# An antibody Fv against an Fe-S metabolism associated protein

The target was an Fe-S metabolism associated domain-containing protein from Verrucomicrobiota.

Target sequence: MSLDEKQQSLIDDLNIIHDPHERLNAVVSRGHVLKLEDAHKVEANLVPGCVSRVWLHGELVERRTRFICDAESPMVKGLAALLCELYSDADPAEAAVVEPRVWEACGFTKMLSPTRLNGLANMRHGIRAMASQFITSNSSH

Starting Fv, numbered sequentially along each chain: VH: EVQLQQSGPELVKPGASVKMSCKASGYTLVYIDMNWVKQSHGKSLEWIGRINLDDDSTFYNQKFKGKATLTVDKSSRTAHMELRSLTSADSALYFCVRFELDDDDWTFYWGQGTTVTVSS VL: DILLTQSPAILSVSPGERVSFSCRASQSVSYILHWYQQRTNGSPRLVIKYVSELDSGIPSRFSGSGSGTDFTLSINSVESEDIADYYCQQNVKSPRTFGGGTKLEIK

Every structure and binding outcome here was predicted by computation, and none was measured.

## 1. Heavy Tyr31Trp/Asp102Arg

The prediction for heavy Tyr31Trp/Asp102Arg was that binding went sharply down. Tyr31 had rested against target Lys110, while Asp102 had touched target Met75 and formed a salt bridge with Arg116. Charge reversal beside that arginine was a plausible cause, but no reliable pose emerged, and the bulkier tryptophan may have contributed. The starting Fv remained the working design.

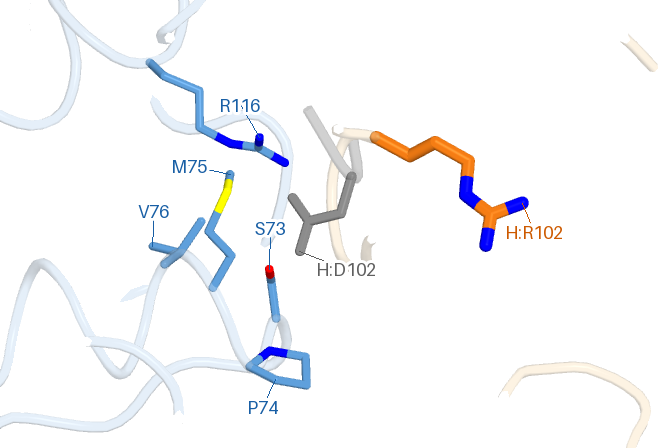
Heavy Asp102Arg near target Met75 and Arg116, with the old side chain gray, the new one orange and target residues blue. Here and below, any dashes link polar atoms that lie close in one sampled model; the text follows the consensus of the predictions, so the two can differ.

## 2. Light Tyr31Ile/Asn91Asp

Light Tyr31Ile/Asn91Asp read as a probable gain in predicted affinity. Ile31 kept the tyrosine's contact with target His32 and added Val28, a natural partner for a branched hydrocarbon. Asp91 preserved the backbone hydrogen bond to target Asn25. Elsewhere, heavy Trp106 met target Met75, although heavy Arg50 lost its hydrogen bond to target His21. Both mutations entered the working design, their separate contributions unknown.

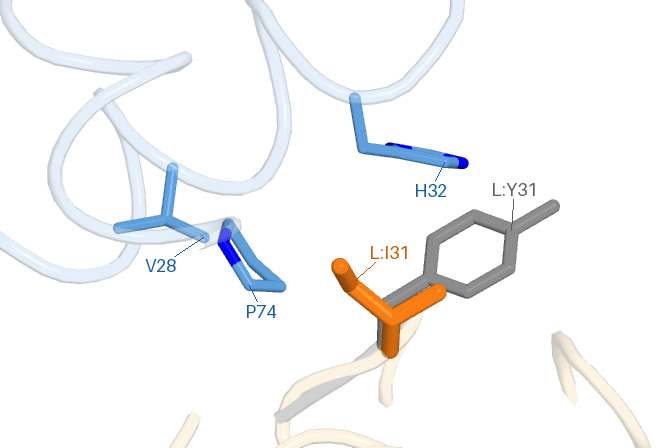
Light Tyr31Ile beside target Val28, His32 and Pro74.

## 3. Heavy Leu101Ile and light Tyr50Gly

When heavy Leu101Ile and light Tyr50Gly were introduced, predicted binding declined steeply. Leu101 had lain against target Leu112, and Tyr50 had covered target Val28, Pro74 and Met75. Stripping the ring from that hydrophobic patch seemed more disruptive than exchanging leucine for its isomer, but the variant had no dependable pose to confirm this. It was discarded.

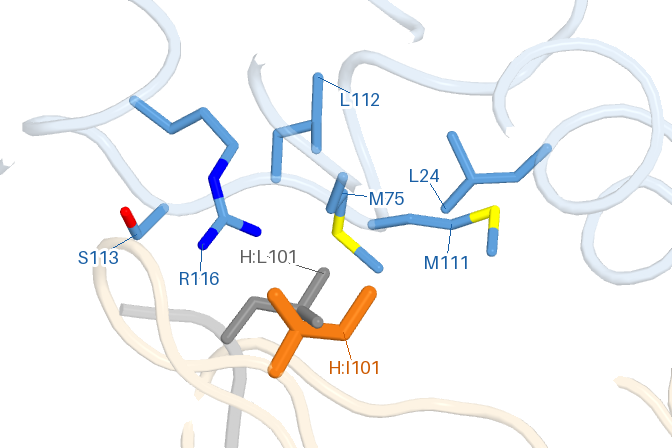
Heavy Leu101Ile among target Met75, Met111, Leu112 and Arg116.

## 4. Heavy Asp104Pro and light Lys93Arg

In the model, heavy Asp104Pro with light Lys93Arg was a gain for binding. Asp104 had hydrogen-bonded to the backbone of target Ser52. Pro104 instead packed against target Thr115, and its backbone formed hydrogen bonds with Ser113 and Arg116. Proline restricts backbone motion and may have held CDR-H3 in a suitable shape. Light residue 93 only grazed target Glu22 before and after, which suggested that the proline mattered more. Both mutations were retained.

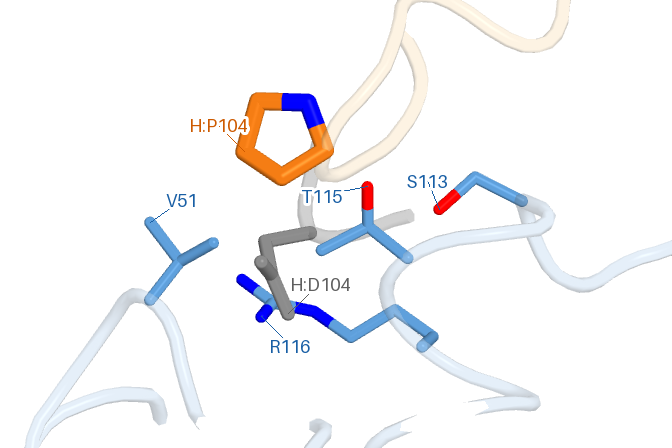
Heavy Asp104Pro near target Val51, Ser113, Thr115 and Arg116, with the old binder laid onto the new pose.

## 5. Heavy Val30Pro and light Val92Leu

The predicted grip of the variant carrying heavy Val30Pro and light Val92Leu neither tightened nor loosened. Residue 30 remained at the fringe of target Lys110, and Leu92 brushed target Asn25 in addition to Glu22 and Ser29. Target His21 exchanged a hydrogen bond with heavy Asp33 for one with light Asp91. The mutated positions appeared peripheral, and the working design was unchanged.

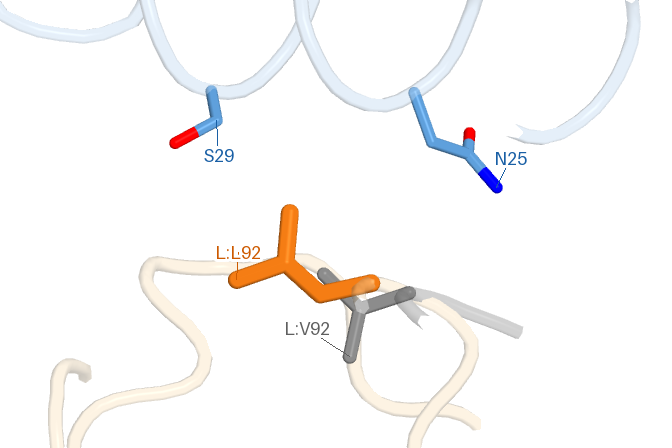
Light Val92Leu beside target Asn25 and Ser29.

## 6. Heavy Phe99Tyr and light Val92Leu/Ser94Thr

With heavy Phe99Tyr and light Val92Leu/Ser94Thr, computed binding strength seemed higher than for the working design. In CDR-H3, Tyr99 kept the ring contact with target His21, reached Met111 and hydrogen-bonded to its backbone, presumably through the added hydroxyl. Thr94 retained a side-chain hydrogen bond to target Glu22 but lost the backbone one, while Leu92 stayed marginal. The tyrosine offered the likeliest explanation, though it was not tested alone. All three mutations were carried forward.

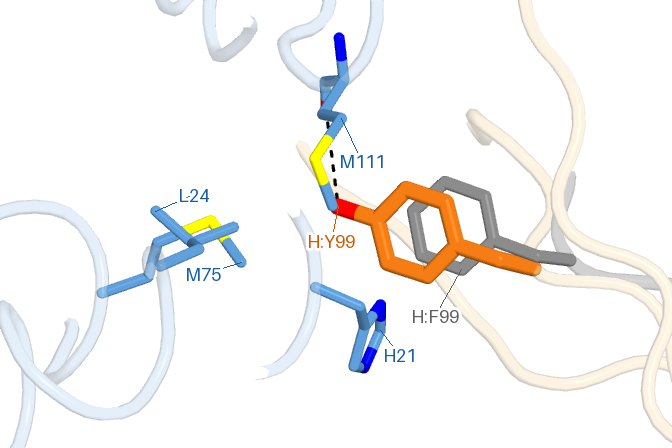
Heavy Phe99Tyr among target His21, Leu24, Met75 and Met111.

## 7. Light Ser30Gly/Ile32Leu/Leu92Gln

For light Ser30Gly/Ile32Leu/Leu92Gln, the calculation put binding far down. Glycine gave up the hydrogen bonds of Ser30 to target Ser29 and His32. Leu32 kept target Asn25 but lost Val28 and Ser29, while Gln92 made only glancing contact. The pose shifted, and heavy Tyr99 lost its hydrogen bond to target Met111. CDR-L1 had apparently helped to position the whole Fv along this helix. The variant was set aside.

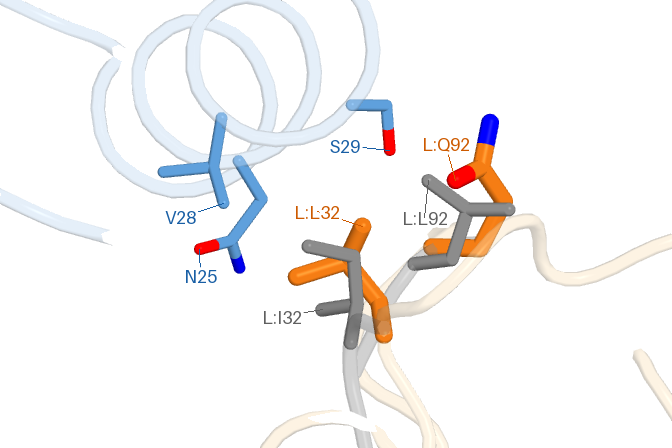
Light Ile32Leu/Leu92Gln beside target Asn25, Val28 and Ser29.

## 8. Light Tyr50Leu/Thr94Ser

Light Tyr50Leu/Thr94Ser amounted to a probable loss in modelled affinity. Leucine still covered target Val28, Pro74 and Met75, but lacked the hydrogen bond and packing that Tyr50 by now made with Asn25. Ser94 no longer hydrogen-bonded to target Glu22, and light Arg96 lost its salt bridge to the same residue. Either set of polar contacts could have mattered, and neither mutation was kept.

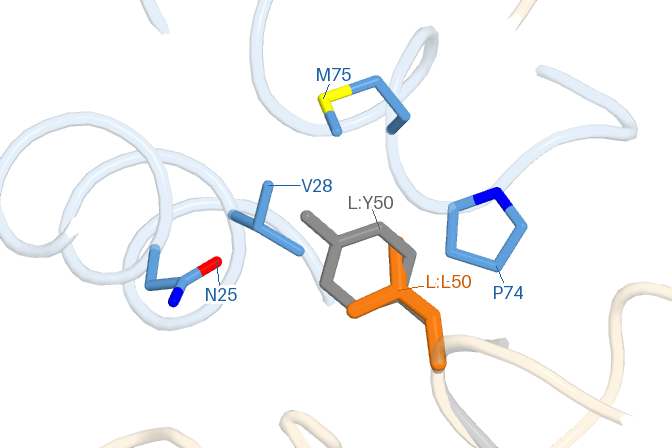
Light Tyr50Leu facing target Asn25, Val28, Pro74 and Met75.

## 9. Heavy Val30Pro/Phe108Tyr

When heavy Val30Pro/Phe108Tyr was placed in the working design, predicted binding held steady. Pro30 let go of target Lys110, and Tyr108 merely skimmed target His21, against which phenylalanine had packed. These contacts seemed to contribute little, and the new hydroxyl found no target partner. The working design stood.

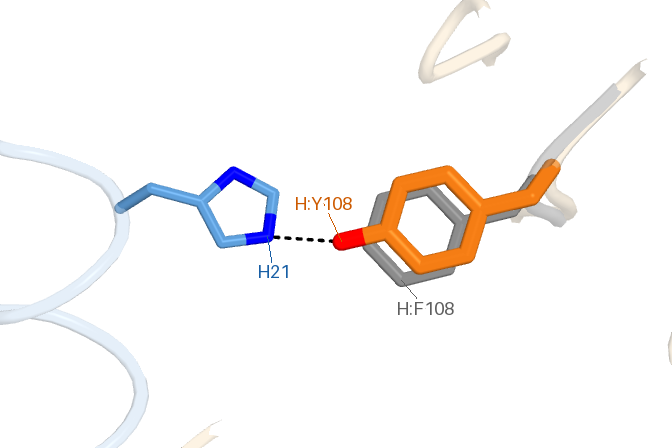
Heavy Phe108Tyr beside target His21.

## 10. Heavy Arg50Gln and light Tyr50Lys/Asp91Lys

Heavy Arg50Gln with light Tyr50Lys/Asp91Lys was a large predicted loss for binding. Glutamine could not reproduce the salt bridge from heavy Arg50 to target Asp19. One lysine replaced the ring over the hydrophobic patch, and the other reversed the charge of Asp91, which had hydrogen-bonded to target His21 and Asn25. No credible pose was found, so the damage could not be apportioned. The variant was dropped.

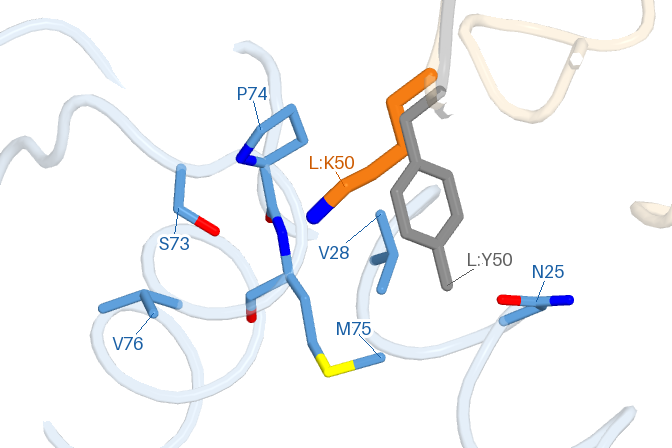
Light Tyr50Lys near target Asn25, Val28, Pro74 and Met75, with the variant laid onto the earlier design's pose.

## 11. Light Tyr50Phe/Leu92His

The modelled grip of the light Tyr50Phe/Leu92His variant loosened greatly. Phe50 preserved packing on target Val28, Pro74 and Met75 but lost Asn25, and His92 hardly engaged the target. The Fv shifted, breaking the salt bridge from heavy Asp54 to target Lys110 and the hydrogen bond from heavy Tyr99 to target Met111. The missing hydroxyl may have contributed, but Tyr50Leu had also lacked it and that variant had suffered less, so His92 or ring fit may have mattered too. Neither mutation was adopted.

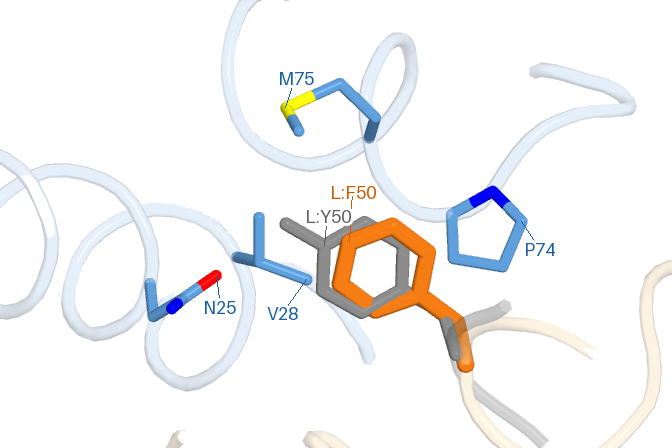
Light Tyr50Phe facing target Asn25, Val28, Pro74 and Met75.

## 12. Heavy Tyr99Leu and light Asp91Tyr

With heavy Tyr99Leu and light Asp91Tyr, predicted binding strength fell below that of the working design. Leu99 made no lasting contact, abandoning target His21 and Met111. Tyr91 packed on target His21 and hydrogen-bonded to Asp19, but of the aspartate's hydrogen bonds only the backbone one to Asn25 survived. The pose moved, and the new contacts apparently did not compensate. The variant was not kept.

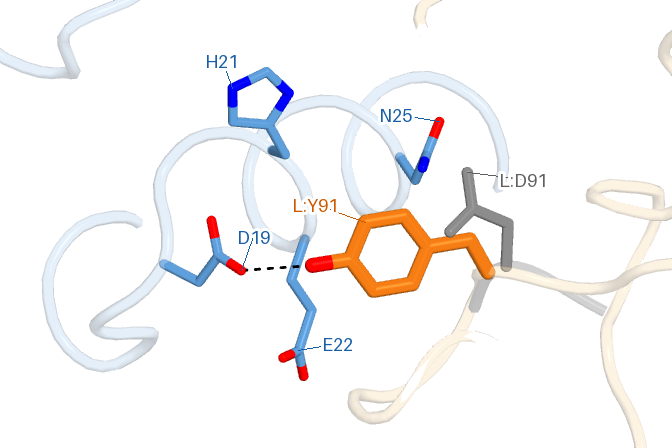
Light Asp91Tyr among target Asp19, His21, Glu22 and Asn25.

## 13. Heavy Phe59Ile and light Ile31Leu/Glu53Asp

The forecast for heavy Phe59Ile with light Ile31Leu/Glu53Asp was that binding went down. Ile59 kept target Asp19 but lost His18, which the larger ring had reached. Leu31 added target Pro74 to its contacts, and Asp53 touched that proline as glutamate had. Heavy Asp33 and Tyr99 also lost hydrogen bonds to the target, which these modest local changes did not readily explain. The working design was retained.

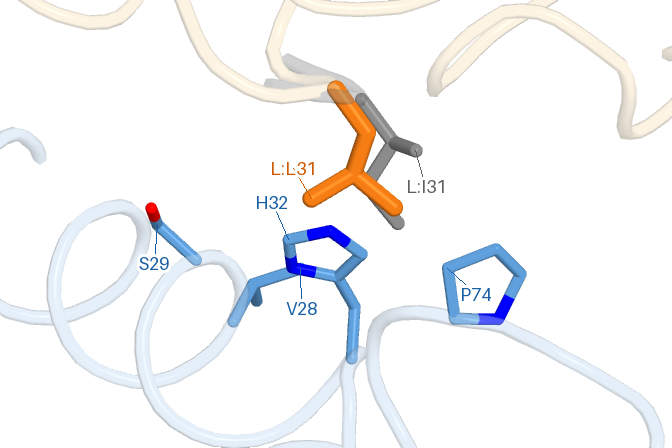
Light Ile31Leu beside target Val28, Ser29, His32 and Pro74.

## 14. Heavy Leu101Glu and light Tyr50Ile

Heavy Leu101Glu with light Tyr50Ile registered as a probable loss in computed affinity. Glu101 gained a salt bridge with target Arg116 and hydrogen bonds to Ser113, but both it and heavy Tyr99 lost contact with target Met111. Ile50 held target Val28 and Pro74 while releasing Asn25 and Met75. The added polar contacts seemed insufficient to offset these losses, and the variant was rejected.

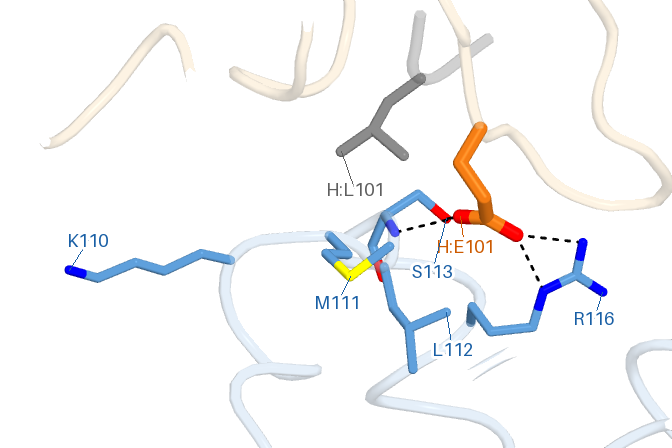
Heavy Leu101Glu near target Met111, Leu112, Ser113 and Arg116.

## What the predictions favored

The best design was variant 6, which carried heavy Phe99Tyr/Asp104Pro and light Tyr31Ile/Asn91Asp/Val92Leu/Lys93Arg/Ser94Thr. It had a confidently modelled interface and was predicted to bind far better than the starting Fv.

Final sequence: VH: EVQLQQSGPELVKPGASVKMSCKASGYTLVYIDMNWVKQSHGKSLEWIGRINLDDDSTFYNQKFKGKATLTVDKSSRTAHMELRSLTSADSALYFCVRYELDDPDWTFYWGQGTTVTVSS VL: DILLTQSPAILSVSPGERVSFSCRASQSVSIILHWYQQRTNGSPRLVIKYVSELDSGIPSRFSGSGSGTDFTLSINSVESEDIADYYCQQDLRTPRTFGGGTKLEIK

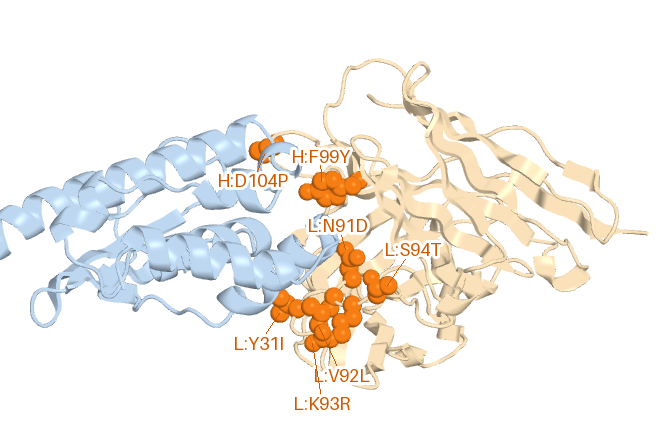
The final complex, with the target pale blue, the binder pale orange and side chains that differ from the start shown as orange spheres.

On the light chain, the predictions favored Tyr50, with its ring on target Val28, Pro74 and Met75 and a hydrogen bond to Asn25. Every variant replacing it fared worse, though each carried other mutations. Branched hydrophobic Ile31 and Ile32 suited target Val28, while polar Ser30, Asp91 and Thr94 supplied hydrogen bonds along the helix from target His21 to His32.

On the heavy chain, they favored Tyr99 bridging target His21 and Met111, hydrophobic Leu101 against Met111 and Leu112, rigid Pro104 beside Thr115, and aromatic Phe59 at His18. Charges were complementary: heavy Arg50, Asp54 and Asp105 paired with target Asp19, Lys110 and Arg116, respectively, and light Arg96 with target Glu22.

Heavy positions 30 and 108 tolerated the mutations tried. The changes to avoid, as far as combined mutations could show, were replacing the central tyrosines, trimming the CDR-L1 contacts, putting positive charge at heavy 102 or light 91, and trading hydrophobic packing at target Met111 for extra polar bonds.